# Reshaping a nanobody against UPF0102 protein DCX00_09565

The target, UPF0102 protein DCX00_09565 from Flavobacteriales: MRTTKRGLWGEGLAAKYLQSSGYTIVERNWRWRKLEIDLIARLHDEWVFIEVKTRKKGYLASALEAVDLHKQQRIIEASHHFIRRLSKPPMSIRFDIVCVEFDAVGSRIQHIPDAFISLP

The starting nanobody, numbered sequentially: QVQLQESGGGLVQAGGSLRLSCAASGSIGTIIFHGWYRQAPGKQRELLASIFSSGLTNYADSVKDRFTISRDNAKNTVYLQINSLKPEDTAVYYCNSDVLSGDGYIQEYWGQGTQVTVSS

All structures and outcomes here were computed, not measured.

## Candidate 1: D103R

The binder's Asp103, in CDR3, made a backbone hydrogen bond to the target's Arg108. With D103R, predicted affinity fell. No reliable docking emerged, perhaps because the loop needed an acidic side chain near that arginine.

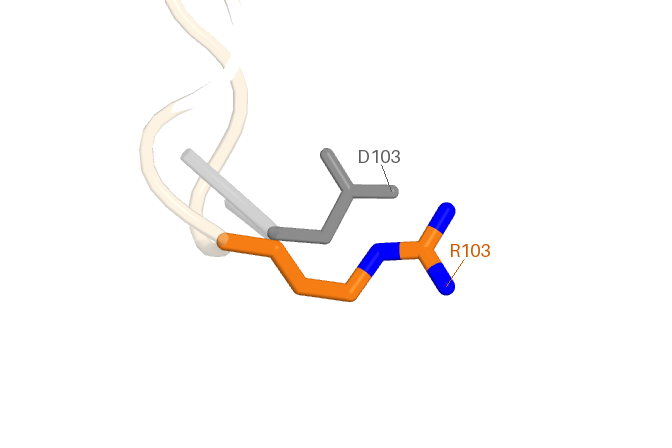
D103R, with no target residue near enough to draw; close-ups show old side chains gray, new ones orange and target residues blue. Here and below, any dashes link polar atoms that lie close in one sampled model; the description keeps to bonds found in a majority of the models.

## Candidate 2: Y105G+I106L

In CDR3, Tyr105 hydrogen-bonded to target Lys57 and Asp103 and lay against Asp103, Gly106 and Arg108. Its neighbor Ile106 touched target Leu13 and Ile109 and paired backbones with Ser107. Once both swaps were introduced, modelled binding weakened sharply. The placement became uncertain; losing the ring probably mattered, though the effects were inseparable.

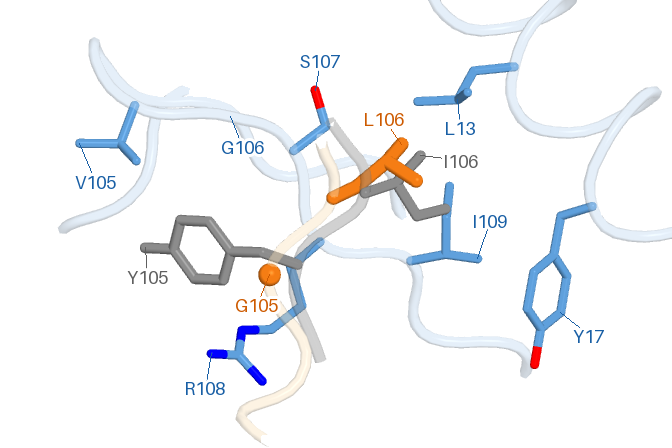
Y105G+I106L overlaid on the parent's pose, near target Leu13, Tyr17 and residues 105–109.

## Candidate 3: Y105R

This swap replaced only the tyrosine lying across target Asp103, Gly106 and Arg108. Engineered into the parent sequence, it greatly loosened predicted binding. The complex was poorly defined, suggesting that a flexible, charged chain could not replace the flat ring.

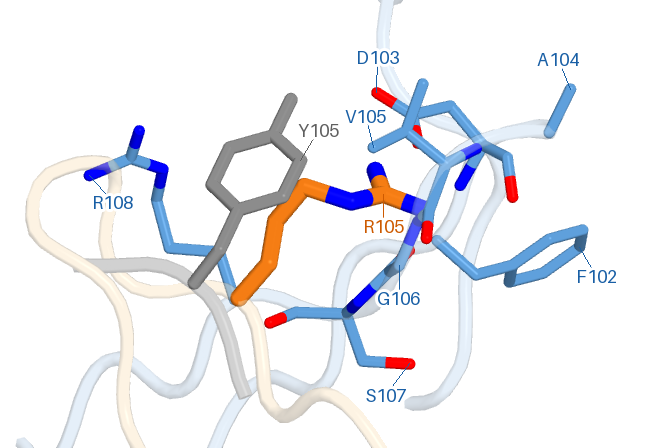
Y105R overlaid on the parent's pose, beside target residues 102–108.

## Candidate 4: D103L

Leucine replaced the binder aspartate whose backbone bond reached target Arg108. When it was introduced, computed binding was severely weakened. No convincing pose remained. Since a neutral residue also lost, repulsion could not be the whole story; aspartate itself probably helped position the loop.

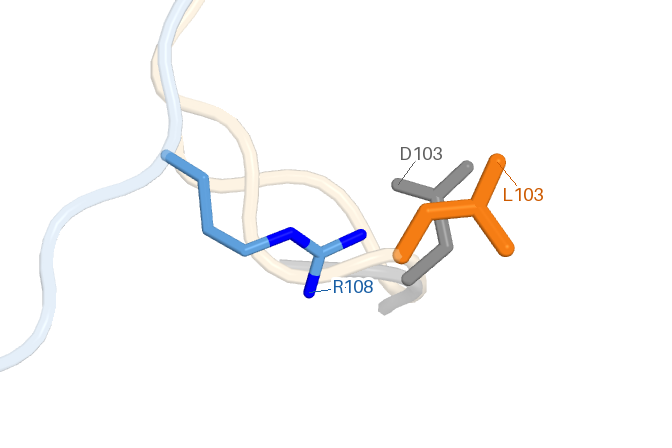
D103L overlaid on the parent's pose, beside target Arg108.

## Candidate 5: L56F+Y105R

Leu56 in CDR2 rested against target Gln19, while Tyr105 covered the surface around target Gly106. The double substitution markedly reduced predicted affinity. Docking was again unreliable, and since Y105R had done as much alone, little could be learned about Phe56.

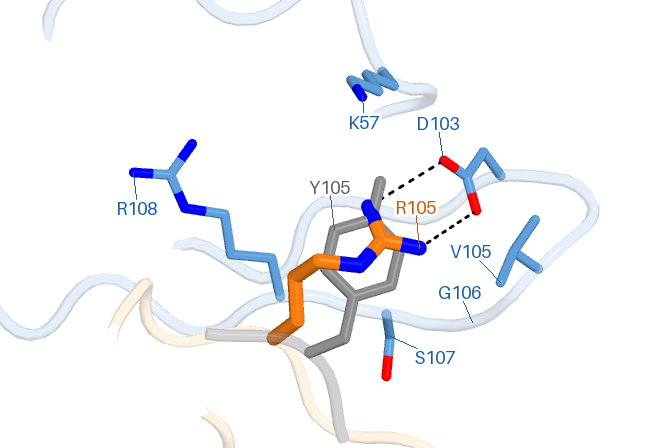
Y105R beside target Lys57, Asp103 and residues 105–108.

## Candidate 6: S53N

Ser53 in CDR2 hydrogen-bonded to the backbone of target Ser20. With S53N, expected affinity dropped steeply. The nanobody found no dependable position, possibly because only a small residue fitted so close to the target's main chain.

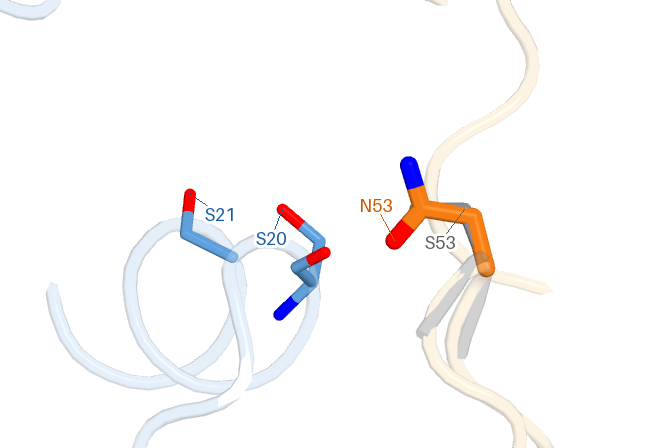
S53N overlaid on the parent's pose, near target Ser20 and Ser21.

## Candidate 7: S53L+I106F

These swaps enlarged the serine bonded to target Ser20 and the isoleucine nestled against target Leu13 and Ile109. Once they were introduced, modelled binding became much weaker. No trustworthy pose resulted, and crowding at either site could have been responsible.

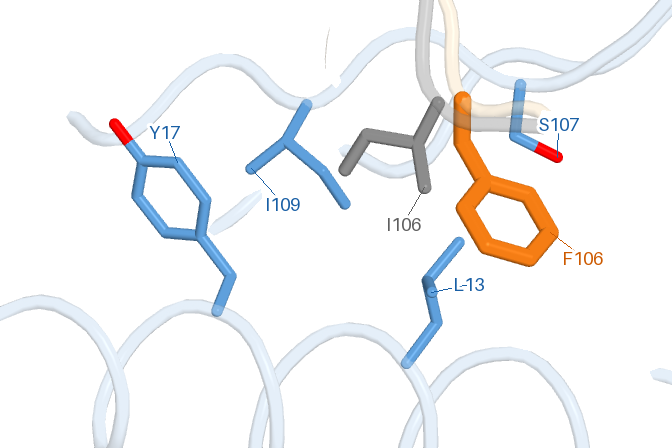
I106F overlaid on the parent's pose, among target Leu13, Tyr17, Ser107 and Ile109.

## Candidate 8: F52Y+G104R

Phe52 in CDR2 lay along target Lys16, Gln19 and Ser20, while Gly104 in CDR3 only grazed target residues 107–109. Engineered together, the swaps tightened predicted binding, and both entered the parent sequence.

Tyr52 kept Lys16 and Gln19. Arg104 leaned on target Arg108 and Ile109 and formed a backbone hydrogen bond with the latter, plausibly extending the pairing along that strand, although neither swap was tested alone. Elsewhere, binder Ile32 and Leu100 reached target Lys16 and Tyr17, respectively, while Ser54 shifted its bond and Leu56 let go of Gln19.

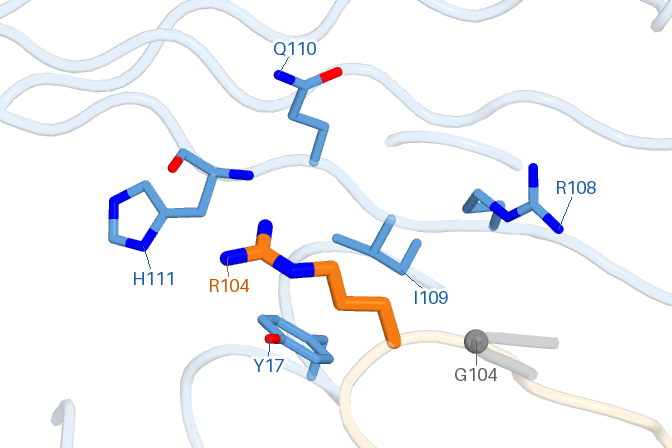
G104R beside target Tyr17 and residues 108–111.

## Candidate 9: D98L

Asp98 in CDR3 touched target Lys16 and formed a salt bridge with it. When D98L was introduced, computed binding improved, and the swap was carried forward.

Leu98 contacted both Lys16 and target Leu13. Binder Tyr37, in the framework, now hydrogen-bonded to Lys16, and Tyr52 bonded to Gln19 and regained Ser20, though the recent Ile32 and Leu100 contacts disappeared. Covering nonpolar helix surface was apparently worth more than the salt bridge, perhaps because the lysine had another polar partner.

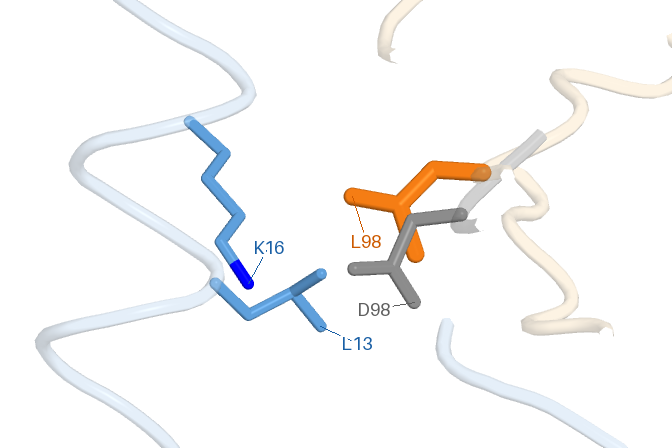
D98L beside target Leu13 and Lys16.

## Candidate 10: S54N+I106Q

Ser54 in CDR2 bonded to the backbone of target Gln19 and touched Ser20. Ile106 now sat among target Leu13, Tyr17 and Ile109. The double substitution strongly reduced predicted affinity. No clear pose survived; a polar amide in that hydrophobic patch was a likely cost, but Asn54 may have contributed.

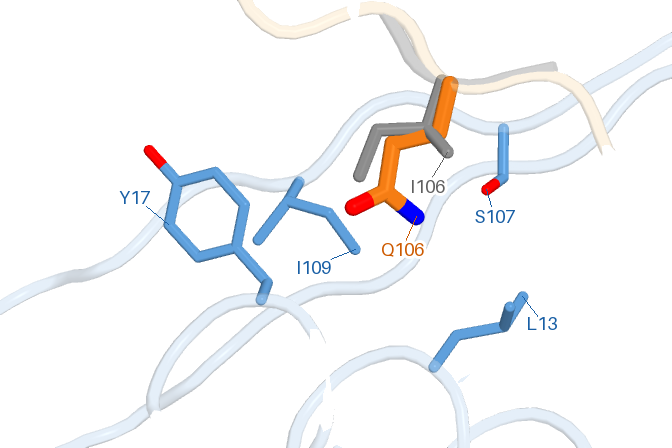
I106Q among target Leu13, Tyr17, Ser107 and Ile109.

## Candidate 11: S54R+L98I

Ser54 held the target's Gln19 backbone, and Leu98 spanned target Leu13 and Lys16. With both swaps, expected affinity decreased. Arg54 bonded to the Ser20 backbone instead, and binder Glu108 gained a hydrogen bond to target Trp9. However, Ile98 and Ile106 both lost Leu13, so thinner hydrophobic coverage may explain the decline.

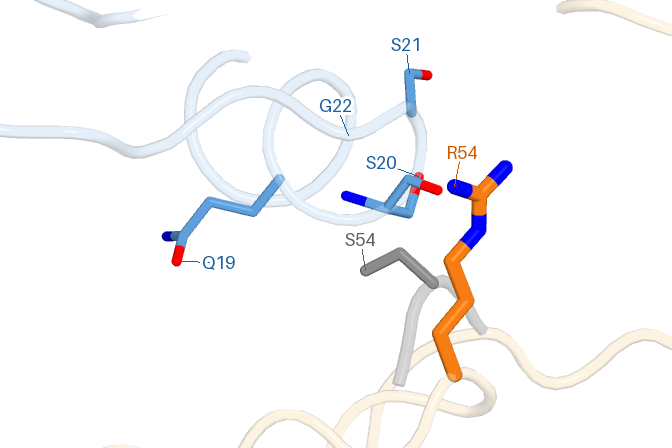
S54R beside target Gln19, Ser20, Ser21 and Gly22.

## Candidate 12: F33Y+Q107R

Phe33 in CDR1 pressed against target Lys16, and Gln107 in CDR3 against target Val105. Once both swaps were introduced, modelled binding improved, and the pair joined the parent sequence. Each new residue kept its predecessor's partner, and binder Tyr105 added contact with target Asp103. So small a rearrangement did not clearly explain the gain.

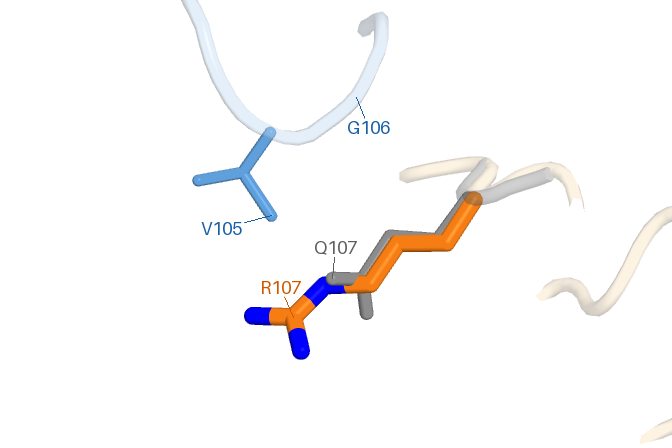
Q107R beside target Val105 and Gly106.

## Candidate 13: Y52D+Y105E

Tyr52 covered target Lys16, Gln19 and Ser20, while Tyr105 spanned target Asp103 and residues 106–108, both also making hydrogen bonds. Engineered into the parent sequence, the two acids greatly loosened predicted binding.

Asp52 scarcely reached the helix, and binder Ser54 and Leu56 lost their contacts too. Glu105 formed a salt bridge with target Lys57 and still touched Arg108, but one ion pair apparently could not repay the loss of two aromatic surfaces.

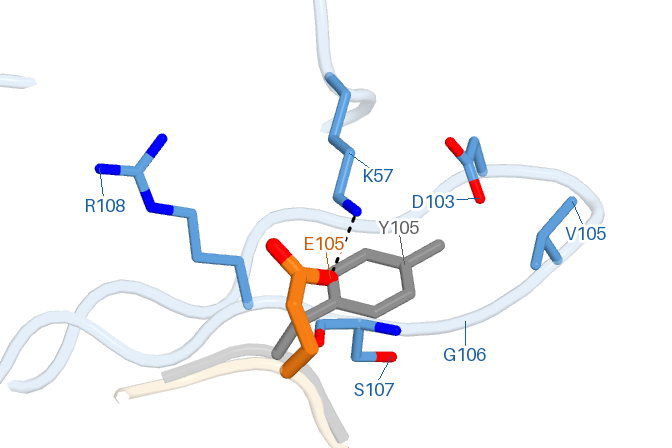
Y105E beside target Lys57, Asp103 and residues 105–108.

## Candidate 14: L98M

Leu98 lay against target Leu13 and Lys16. When methionine was introduced, computed binding weakened. Met98 kept both partners, and binder Arg104 even gained a hydrogen bond to the target's Ile109 backbone. The contacts left the loss unexplained, though methionine's flexibility may have been a cost.

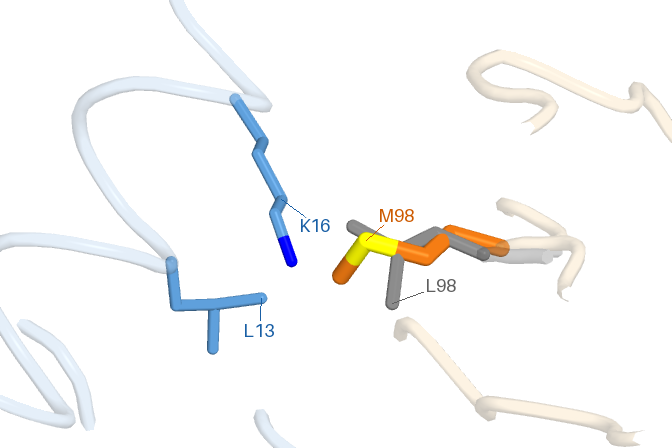
L98M beside target Leu13 and Lys16.

## Candidate 15: L56Y

Leu56 was back against target Gln19. The L56Y substitution reduced predicted affinity. Tyr56 made no lasting contact, binder Ser54 released Gln19 and Ser20, and binder Asn58 lost its hydrogen bond to Gln19. The larger ring probably unsettled this edge of CDR2.

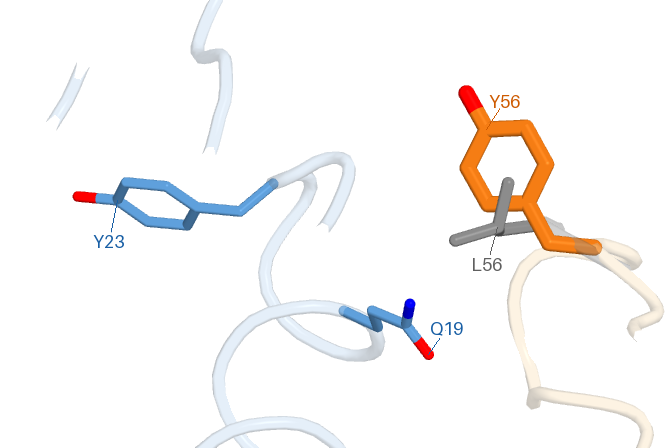
L56Y near target Gln19 and Tyr23.

## Candidate 16: Y33K+Y52F

Both tyrosines touched target Lys16, and Tyr52 also reached Ser20 and hydrogen-bonded to Gln19. With these swaps, expected affinity fell sharply. The pose became unreliable. Phe52 had been tolerated in the starting design, so suspicion fell on placing lysine beside lysine, though that was not tested separately.

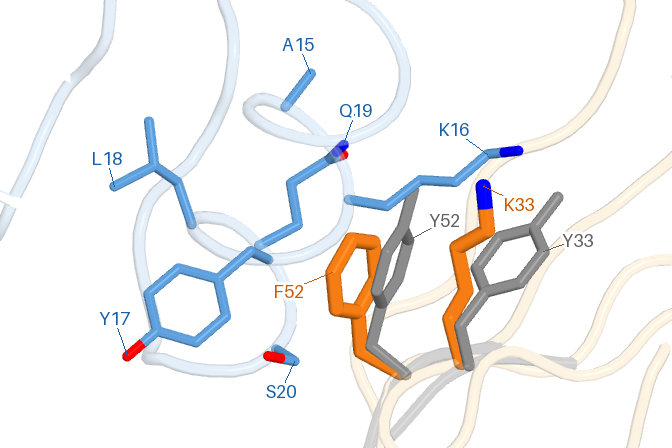
Y33K+Y52F overlaid on the parent's pose, along target residues 15–20.

## Candidate 17: I32Y

Ile32 in CDR1 sat against target Ser20. Once I32Y was introduced, modelled binding weakened greatly. No credible docking remained, suggesting too little room for a ring there.

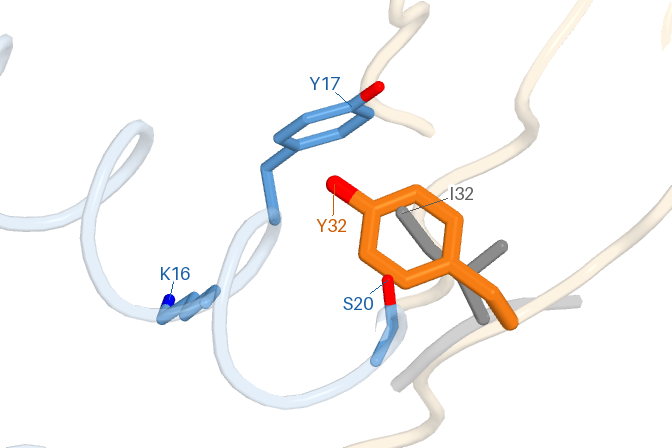
I32Y near target Lys16, Tyr17 and Ser20.

## What this target wants

Candidate 12 was the best overall, carrying F33Y+F52Y+D98L+G104R+Q107R. It was predicted to bind far better than the start, although its interface was modelled with only moderate confidence.

Its sequence: QVQLQESGGGLVQAGGSLRLSCAASGSIGTIIYHGWYRQAPGKQRELLASIYSSGLTNYADSVKDRFTISRDNAKNTVYLQINSLKPEDTAVYYCNSLVLSGDRYIREYWGQGTQVTVSS

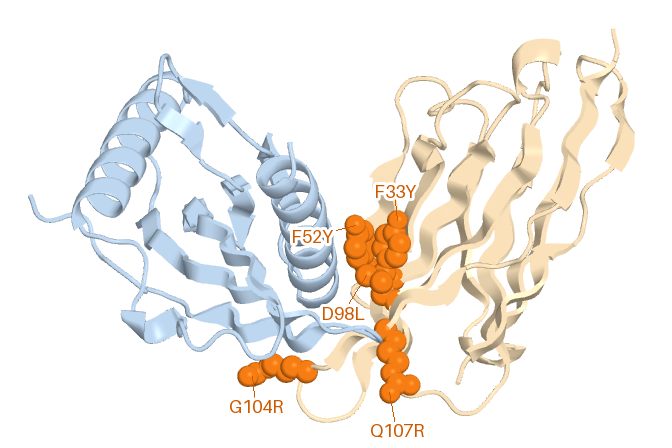
The final complex, with the target pale blue, the binder pale orange and changed side chains as orange spheres.

The predictions favored gripping two neighboring target surfaces. On the helix from Leu13 to Ser20, they favored binder aromatics at 33 and 52 and leucine at 98 around Lys16, with Tyr37 supplying a hydrogen bond. Near target Gln19 and Ser20, they favored retaining Ile32, Leu56 and the small serines at 53 and 54.

Along target residues 103–109, they favored backbone pairing through binder Arg104 and Ile106, with the isoleucine also reaching the helix. Binder Asp103 ended in a salt bridge with target Arg108, Tyr105 supplied a broad ring and hydrogen bonds, and Arg107 covered target Val105.

The changes to avoid, by these predictions, were replacing binder Asp103 or Tyr105, enlarging positions 32, 53 or 56, and trading aromatic or hydrophobic contacts for charged or polar ones, though several of those trades were tested only in pairs.